The target is a PKD domain-containing protein from an unclassified Flavobacterium, or possibly one domain of it, with the sequence: MKKIATFIILGVVFFMTNSCGKDVEESIIDCLGETALASVKYAADPANPKKINFTYQYDGKGTLHSVKWTFGDGKTETVNGNTVSHIYETAGGYSAEGDAVVSINKSQCTLIHKKGVTVE

Its site is a helical stretch of mixed hydrophobic and acidic residues, together with nearby loops. The starting design is a helical minibinder of 91 residues: DEKILKKIEKLLKQKGYSESLQEAIKNVIEEAISKGIDIEEFIENLLEEAKDQLSIVEEELDEDDEELIEYSSALENIKDAYEDILELFSQ

The predicted pose of the binder on its target:
Amino acid sequence: MKKIATFIILGVVFFMTNSCGKDVEESIIDCLGETALASVKYAADPANPKKINFTYQYDGKGTLHSVKWTFGDGKTETVNGNTVSHIYETAGGYSAEGDAVVSINKSQCTLIHKKGVTVE
Amino acid sequence: DEKILKKIEKLLKQKGYSESLQEAIKNVIEEAISKGIDIEEFIENLLEEAKDQLSIVEEELDEDDEELIEYSSALENIKDAYEDILELFSQ
């Protein structure tokens, strides 16, 4: 079990210690709450089954700044919006990950969601 | 629902949780209510997330790492708060 990767998978940024004083509990509560208000969805492009259209769905009140996508085929892409398209070269199963940077109240959170993707 | 939120506020105060914890939990629950999310289900998900994070952090605890210890203690308080809140729904 890789402990650092598990922290990232659960959507709580271990380094929220950059907040001063009594903000640790507040930051954890905020970031756990925002993670629970986010998800990753995908659909294959109708014209190309190897082109996957990802959406980082964020329903919270914070501000989504960026999403770093890790597609599971060794490639990554950071976008300033909540959608991205990626073409997989080979059919197969992949574990895609979206790492969204969100700010809410005094907290800045990295909300991490993984999604299993089947590419035809 | 405003009524269940008031009960949660009373509970957290009666249990002696800090004012900052009470306010932060109130804010996140209000956000879920505004999105039409079932409060009990939302808190159950938050509790499971807190438990998972706590389990991971406890495996990594180093008595010389004050920041990790503080993080672990905060997670424990948050886990306890969500457990207490869920007891309201079983009454």

Nothing here has been assayed; all structures and effects on binding are model predictions. Each variant is built from, and compared with, the best design so far, called the template.

The first variant changes leucine 68 to tyrosine, leucine 75 to valine and tyrosine 82 to phenylalanine in binder helix 4. Leu68 has no steady partner, Leu75 rests against target Ile28, and Tyr82 grazes target Ile29. The replacements make predicted binding weaker. Val75 still meets Ile28, but helix 3 loses target Phe7 and Leu10, which may outweigh contacts gained elsewhere.

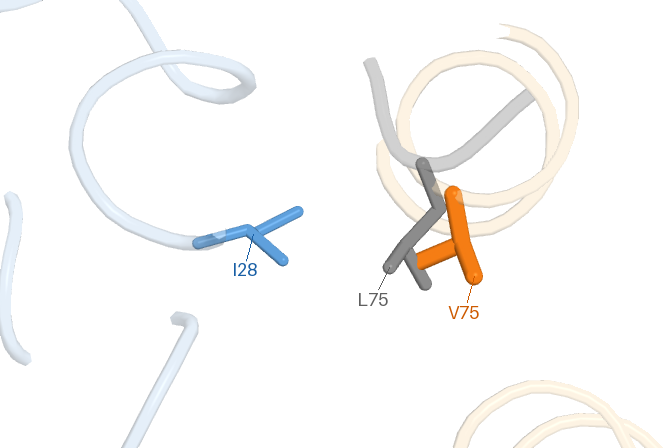
Leucine 75 (gray) to valine (orange), beside target Ile28 (blue). Each close-up shows one of several predicted models, with close polar atoms joined by dashes; the text counts only contacts that most of the models share.

Next, serine 18 goes to histidine and phenylalanine 42 to valine. Loop residue Ser18 brushes target Glu25, while Phe42 in helix 3 covers target Ala36 and Leu37. This mutant should bind far less avidly than the template. No reliable complex emerges, perhaps because valine cannot cover that hydrophobic patch.

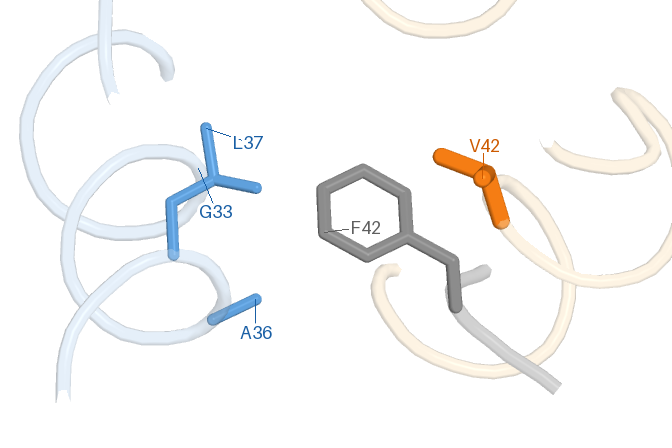
Phenylalanine 42 to valine, with target Gly33, Ala36 and Leu37.

Another variant changes phenylalanine 42 to isoleucine over the same patch, and glutamate 59 to tryptophan at a helix 3 position without steady contacts. With both, the binder is predicted to grip the target far worse. Its placement is uncertain, suggesting that hydrophobicity alone cannot substitute for the ring, although Trp59 may contribute.

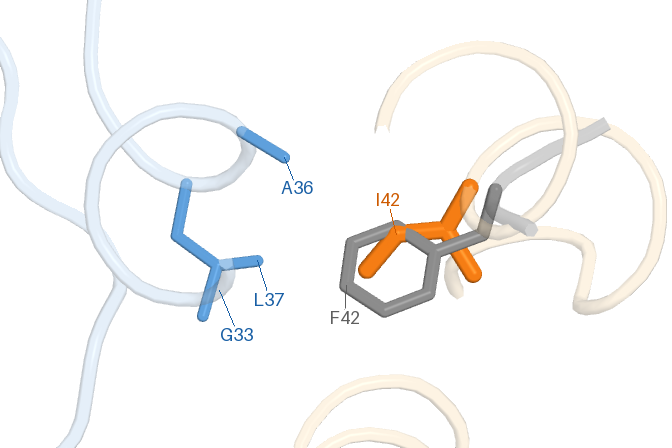
Phenylalanine 42 to isoleucine, with target Gly33, Ala36 and Leu37.

Serine 20 to threonine accompanies isoleucine 78 to serine. Ser20 in helix 2 grazes target Glu25; Ile78 in helix 4 nestles among target Glu25, Ile28 and Ile29. With this pair included, the binder is expected to underperform the template badly. It finds no dependable pose, plausibly because small, polar serine leaves the target's isoleucines uncovered.

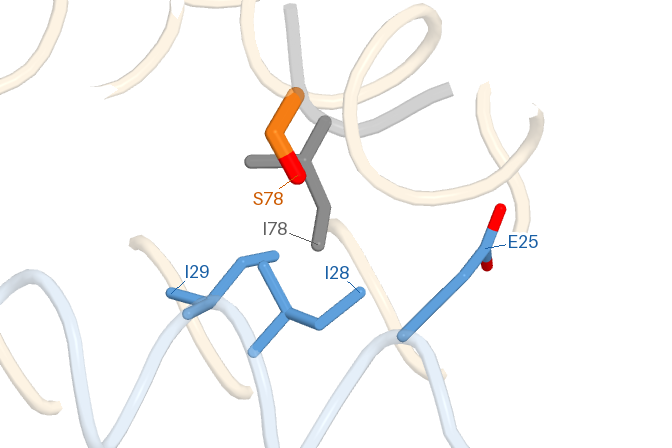
Isoleucine 78 to serine, with target Glu25, Ile28 and Ile29.

Isoleucine 78 to valine, in that same cluster, comes with leucine 46 to valine, which shortens a helix 3 side chain lying against target Leu32. This variant's computed affinity is higher than the template's, and both replacements are carried forward. Val78 keeps its partners, while Val46 only skims target Leu32, Gly33 and Ala36. Binder Phe42 gains target Gly33 and binder Ala74 gains target Val24, so smaller side chains may seat the target helix better, despite some lost loop contacts.

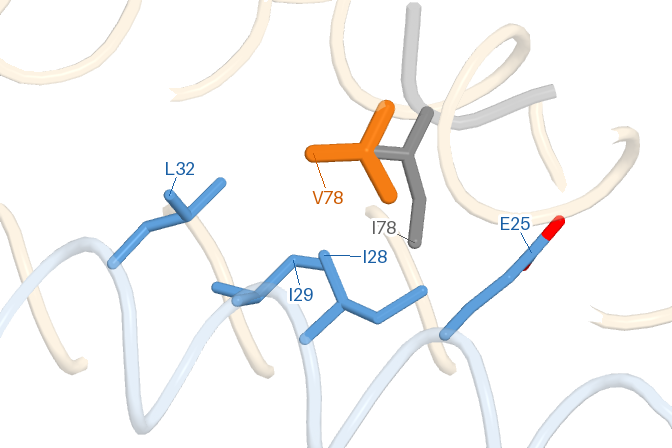
Isoleucine 78 to valine, with target Glu25, Ile28, Ile29 and Leu32.

On this template, isoleucine 25 goes to threonine, alanine 50 to proline and leucine 75 to valine. The originals touch target Ile29, Leu32 (lightly) and Ile28, respectively. The variant is modelled as a much weaker binder. Pro50 meets Leu32, but Thr25 and Val75 scarcely reach their partners. Thinner hydrophobic packing and proline's strain on helix 3 are both plausible causes.

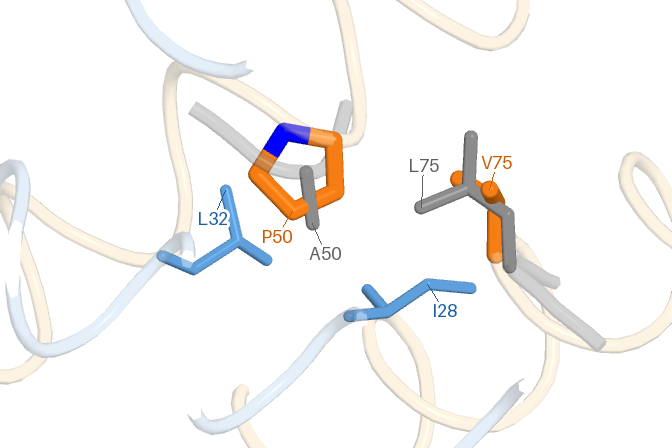
Leucine 75 to valine and alanine 50 to proline, with target Ile28 and Leu32.

Valine 46 to leucine and alanine 50 to valine enlarge two helix 3 residues that skim target Leu32. Together they weaken predicted binding. Leu46 rests on Leu32 again, but binder Phe42 loses target Gly33, as though the added bulk holds the helices apart.

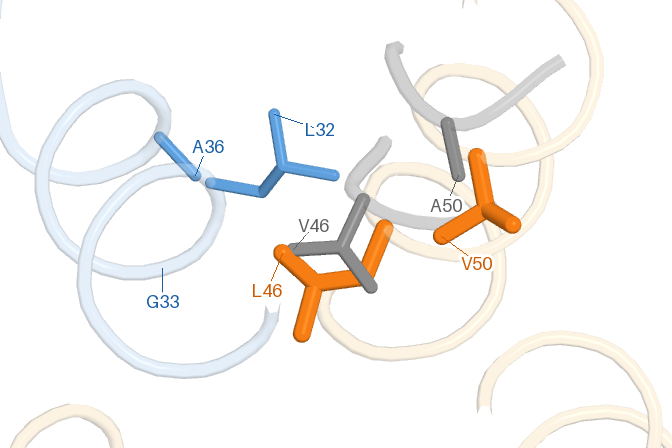
Valine 46 to leucine and alanine 50 to valine, with target Leu32, Gly33 and Ala36.

Glutamate 31 to isoleucine joins phenylalanine 42 to glutamine and valine 57 to tyrosine. Glu31 in helix 2 contacts target Leu37, Gly60 and Lys61, hydrogen-bonding to the Lys61 backbone; Phe42 covers its patch, and Val57 lacks a steady partner. The mutant should bind far less avidly than the template. It cannot be placed reliably, possibly through losing both the hydrogen bond and the ring at 42.

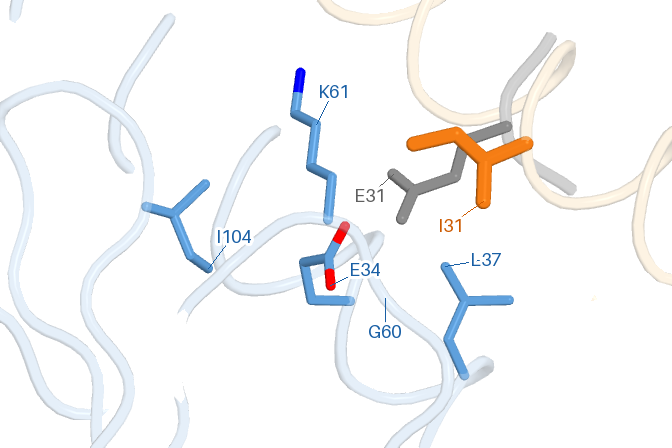
Glutamate 31 to isoleucine, with target Glu34, Leu37, Gly60 and Lys61.

The next replacements are aspartate 65 to proline, alanine 74 to glutamate and valine 78 to leucine. Loop residue Asp65 grazes target Lys3, Ala74 abuts target Val24 and Glu25, and Val78 occupies its cluster. With these, the modelled grip is far worse. No clear pose remains; Glu74 may repel Glu25, and leucine's branching may fit poorly.

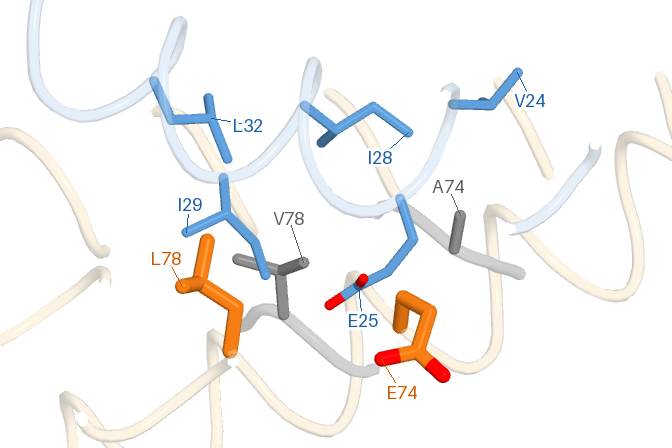
Valine 78 to leucine and alanine 74 to glutamate, with target Val24, Glu25, Ile28 and Ile29.

Alanine 24 to tryptophan is combined with valine 46 to lysine and glutamate 49 to tryptophan. Ala24 in helix 2 touches target Glu26 and Ile29, while the other two border target Leu32. With all three included, predicted binding falls far below the template's. The complex is poorly defined, perhaps owing to crowding or a buried lysine charge.

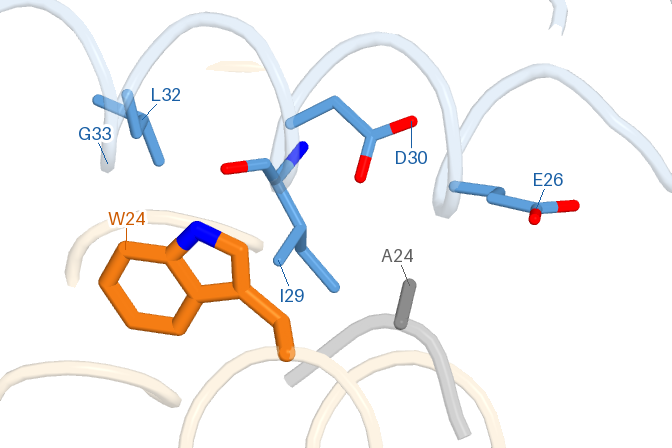
Alanine 24 to tryptophan, with target Glu26, Ile29 and Asp30.

In helix 4, tyrosine 71 goes to alanine and leucine 75 to isoleucine. Both originals contact target Ile28, and Tyr71 also reaches target Leu10. Computed affinity is lower than the template's. Ile75 retains Ile28, whereas Ala71 merely brushes it and target Val24, making the missing ring the likelier cause.

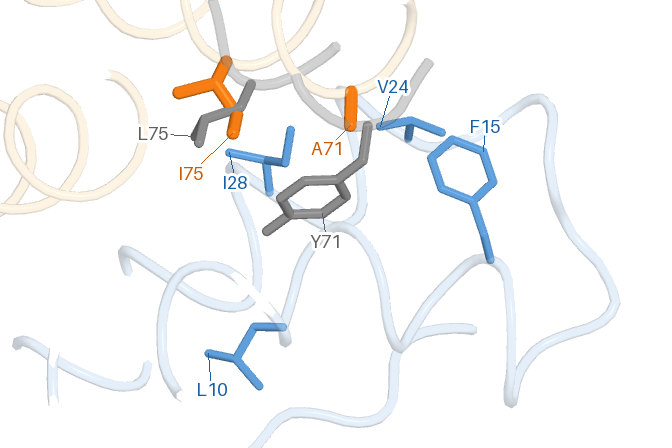
Tyrosine 71 to alanine and leucine 75 to isoleucine, with target Leu10, Val24 and Ile28.

Valine 28 to isoleucine is paired with glutamate 49 to leucine. Val28 in helix 2 touches target Ile29 and Gly33; Glu49 in helix 3 touches target Leu32. The variant is a stronger predicted binder and becomes the template. Binder Ile28 keeps the same partners, while Leu49 spans target Leu32, Thr35 and Ala36, a largely nonpolar surface that probably suits leucine better than a carboxylate.

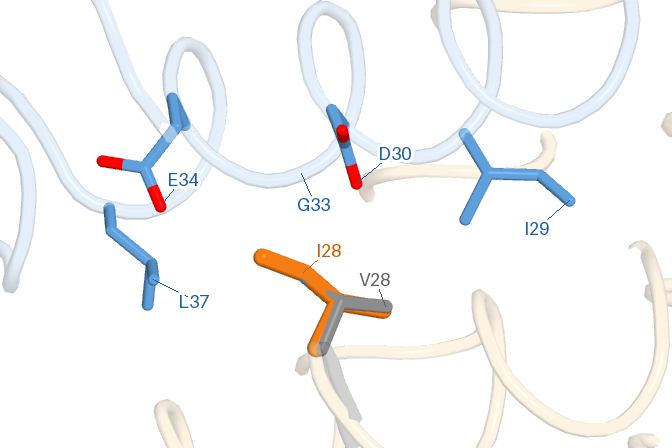
Valine 28 to isoleucine, with target Ile29, Gly33 and Leu37.

Leucine 49 to alanine, on that surface, comes with glutamate 67 to alanine, at a helix 4 position lacking steady contacts. The pair makes predicted binding weaker. Ala49 only grazes target Val12 and Leu32, supporting the inference that leucine's reach matters.

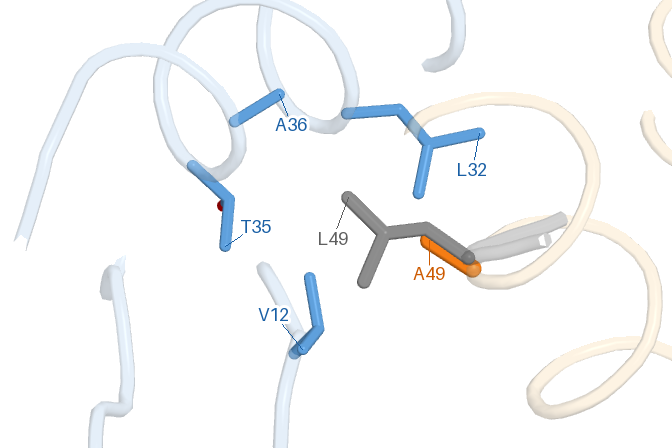
Leucine 49 to alanine, with target Val12, Leu32, Thr35 and Ala36.

Isoleucine 25 to tyrosine, phenylalanine 42 to threonine and valine 78 to tryptophan alter residues that together line the target helix from Glu25 to Leu37. This mutant should bind much less avidly than the template. No trustworthy pose results; two large rings probably crowd target Ile29 while threonine uncovers target Ala36 and Leu37.

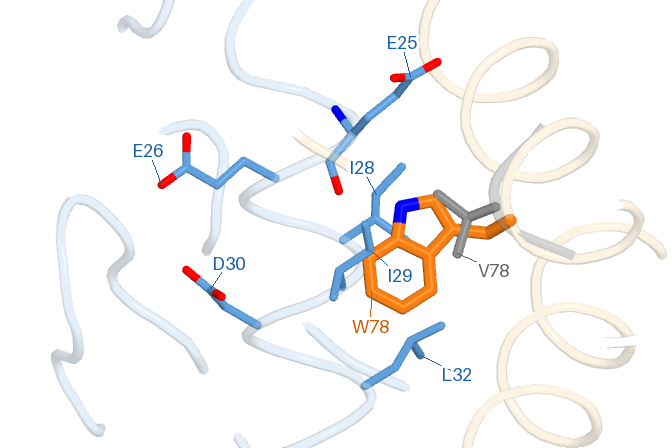
Valine 78 to tryptophan, laid onto the template's pose, with target Glu25, Ile28, Ile29 and Leu32.

Glutamate 31 to glutamine accompanies glutamate 60 to valine. Glu31 holds target Leu37 and Lys61 but lies near the like charge of target Glu34; Glu60 in helix 3 has no steady partner. With these replacements, the predicted grip is worse. Val60 grazes target Phe7, and Gln31 keeps only its packing against Lys61. Losing Leu37 and the backbone hydrogen bond may outweigh any relief from repulsion.

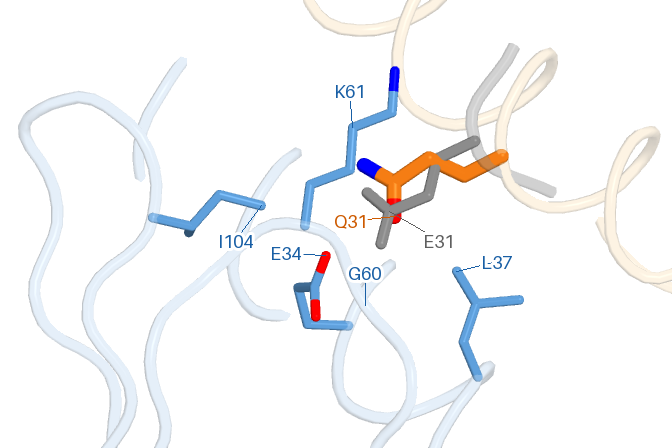
Glutamate 31 to glutamine, with target Glu34, Leu37 and Lys61.

Within helix 2, serine 20 goes to glycine, leucine 21 to asparagine and glutamate 31 to tyrosine. Ser20 now lacks a steady partner, Leu21 touches target Ile29, and Glu31 sits as just described. With these included, the binder is expected to outbind the template, and all three are kept. The pose shifts, with Gly20 brushing target Glu26 and Asn21 hydrogen-bonding to target Glu25 while retaining Ile29. Tyr31 lies against target Leu37, Gly60 and Lys61 and hydrogen-bonds to the backbone of target Asp59 and Gly60. The new bonds and the removed charge may both help, though no replacement is tested alone.

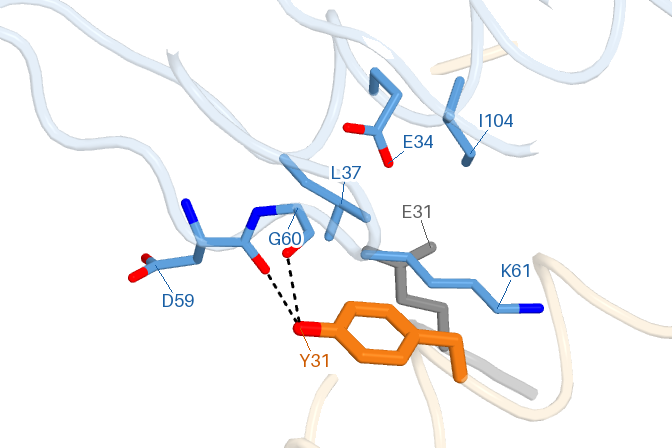
Glutamate 31 to tyrosine, with target Glu34, Leu37, Asp59, Gly60 and Lys61.

This last variant is the best overall, predicted to bind far better than the starting design: DEKILKKIEKLLKQKGYSEGNQEAIKNIIEYAISKGIDIEEFIENVLELAKDQLSIVEEELDEDDEELIEYSSALENVKDAYEDILELFSQ

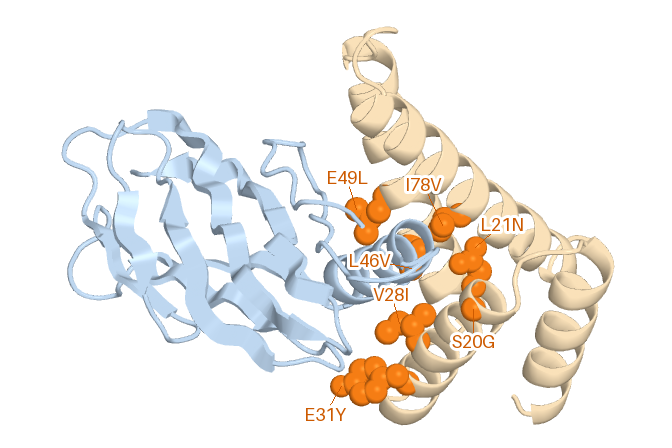
The final complex, with the target pale blue, the binder pale orange and side chains that differ from the start as orange spheres.

The predictions favor closely fitted hydrophobic packing along the target helix, with hydrogen bonds at either end, although grouped replacements leave each position's share an inference. At the center, they favor phenylalanine at binder position 42 over target Ala36 and Leu37, leucine at 49 over target Thr35 and Ala36, and isoleucines at 25 and 28 against target Ile29 and Gly33. Binder Tyr71, Leu75 and Val78 surround target Ile28, while binder positions 24, 46, 50 and 74 appear best kept small. At the ends, binder Asn21 and Asn77 bond to target Glu25, and binder Tyr31 combines packing with bonds to the target's loop backbone. The predictions disfavor variants that remove the rings at 42 or 71, shorten 49 or 75, put serine, leucine or tryptophan at 78, or bring bulk, charge or proline into the small positions.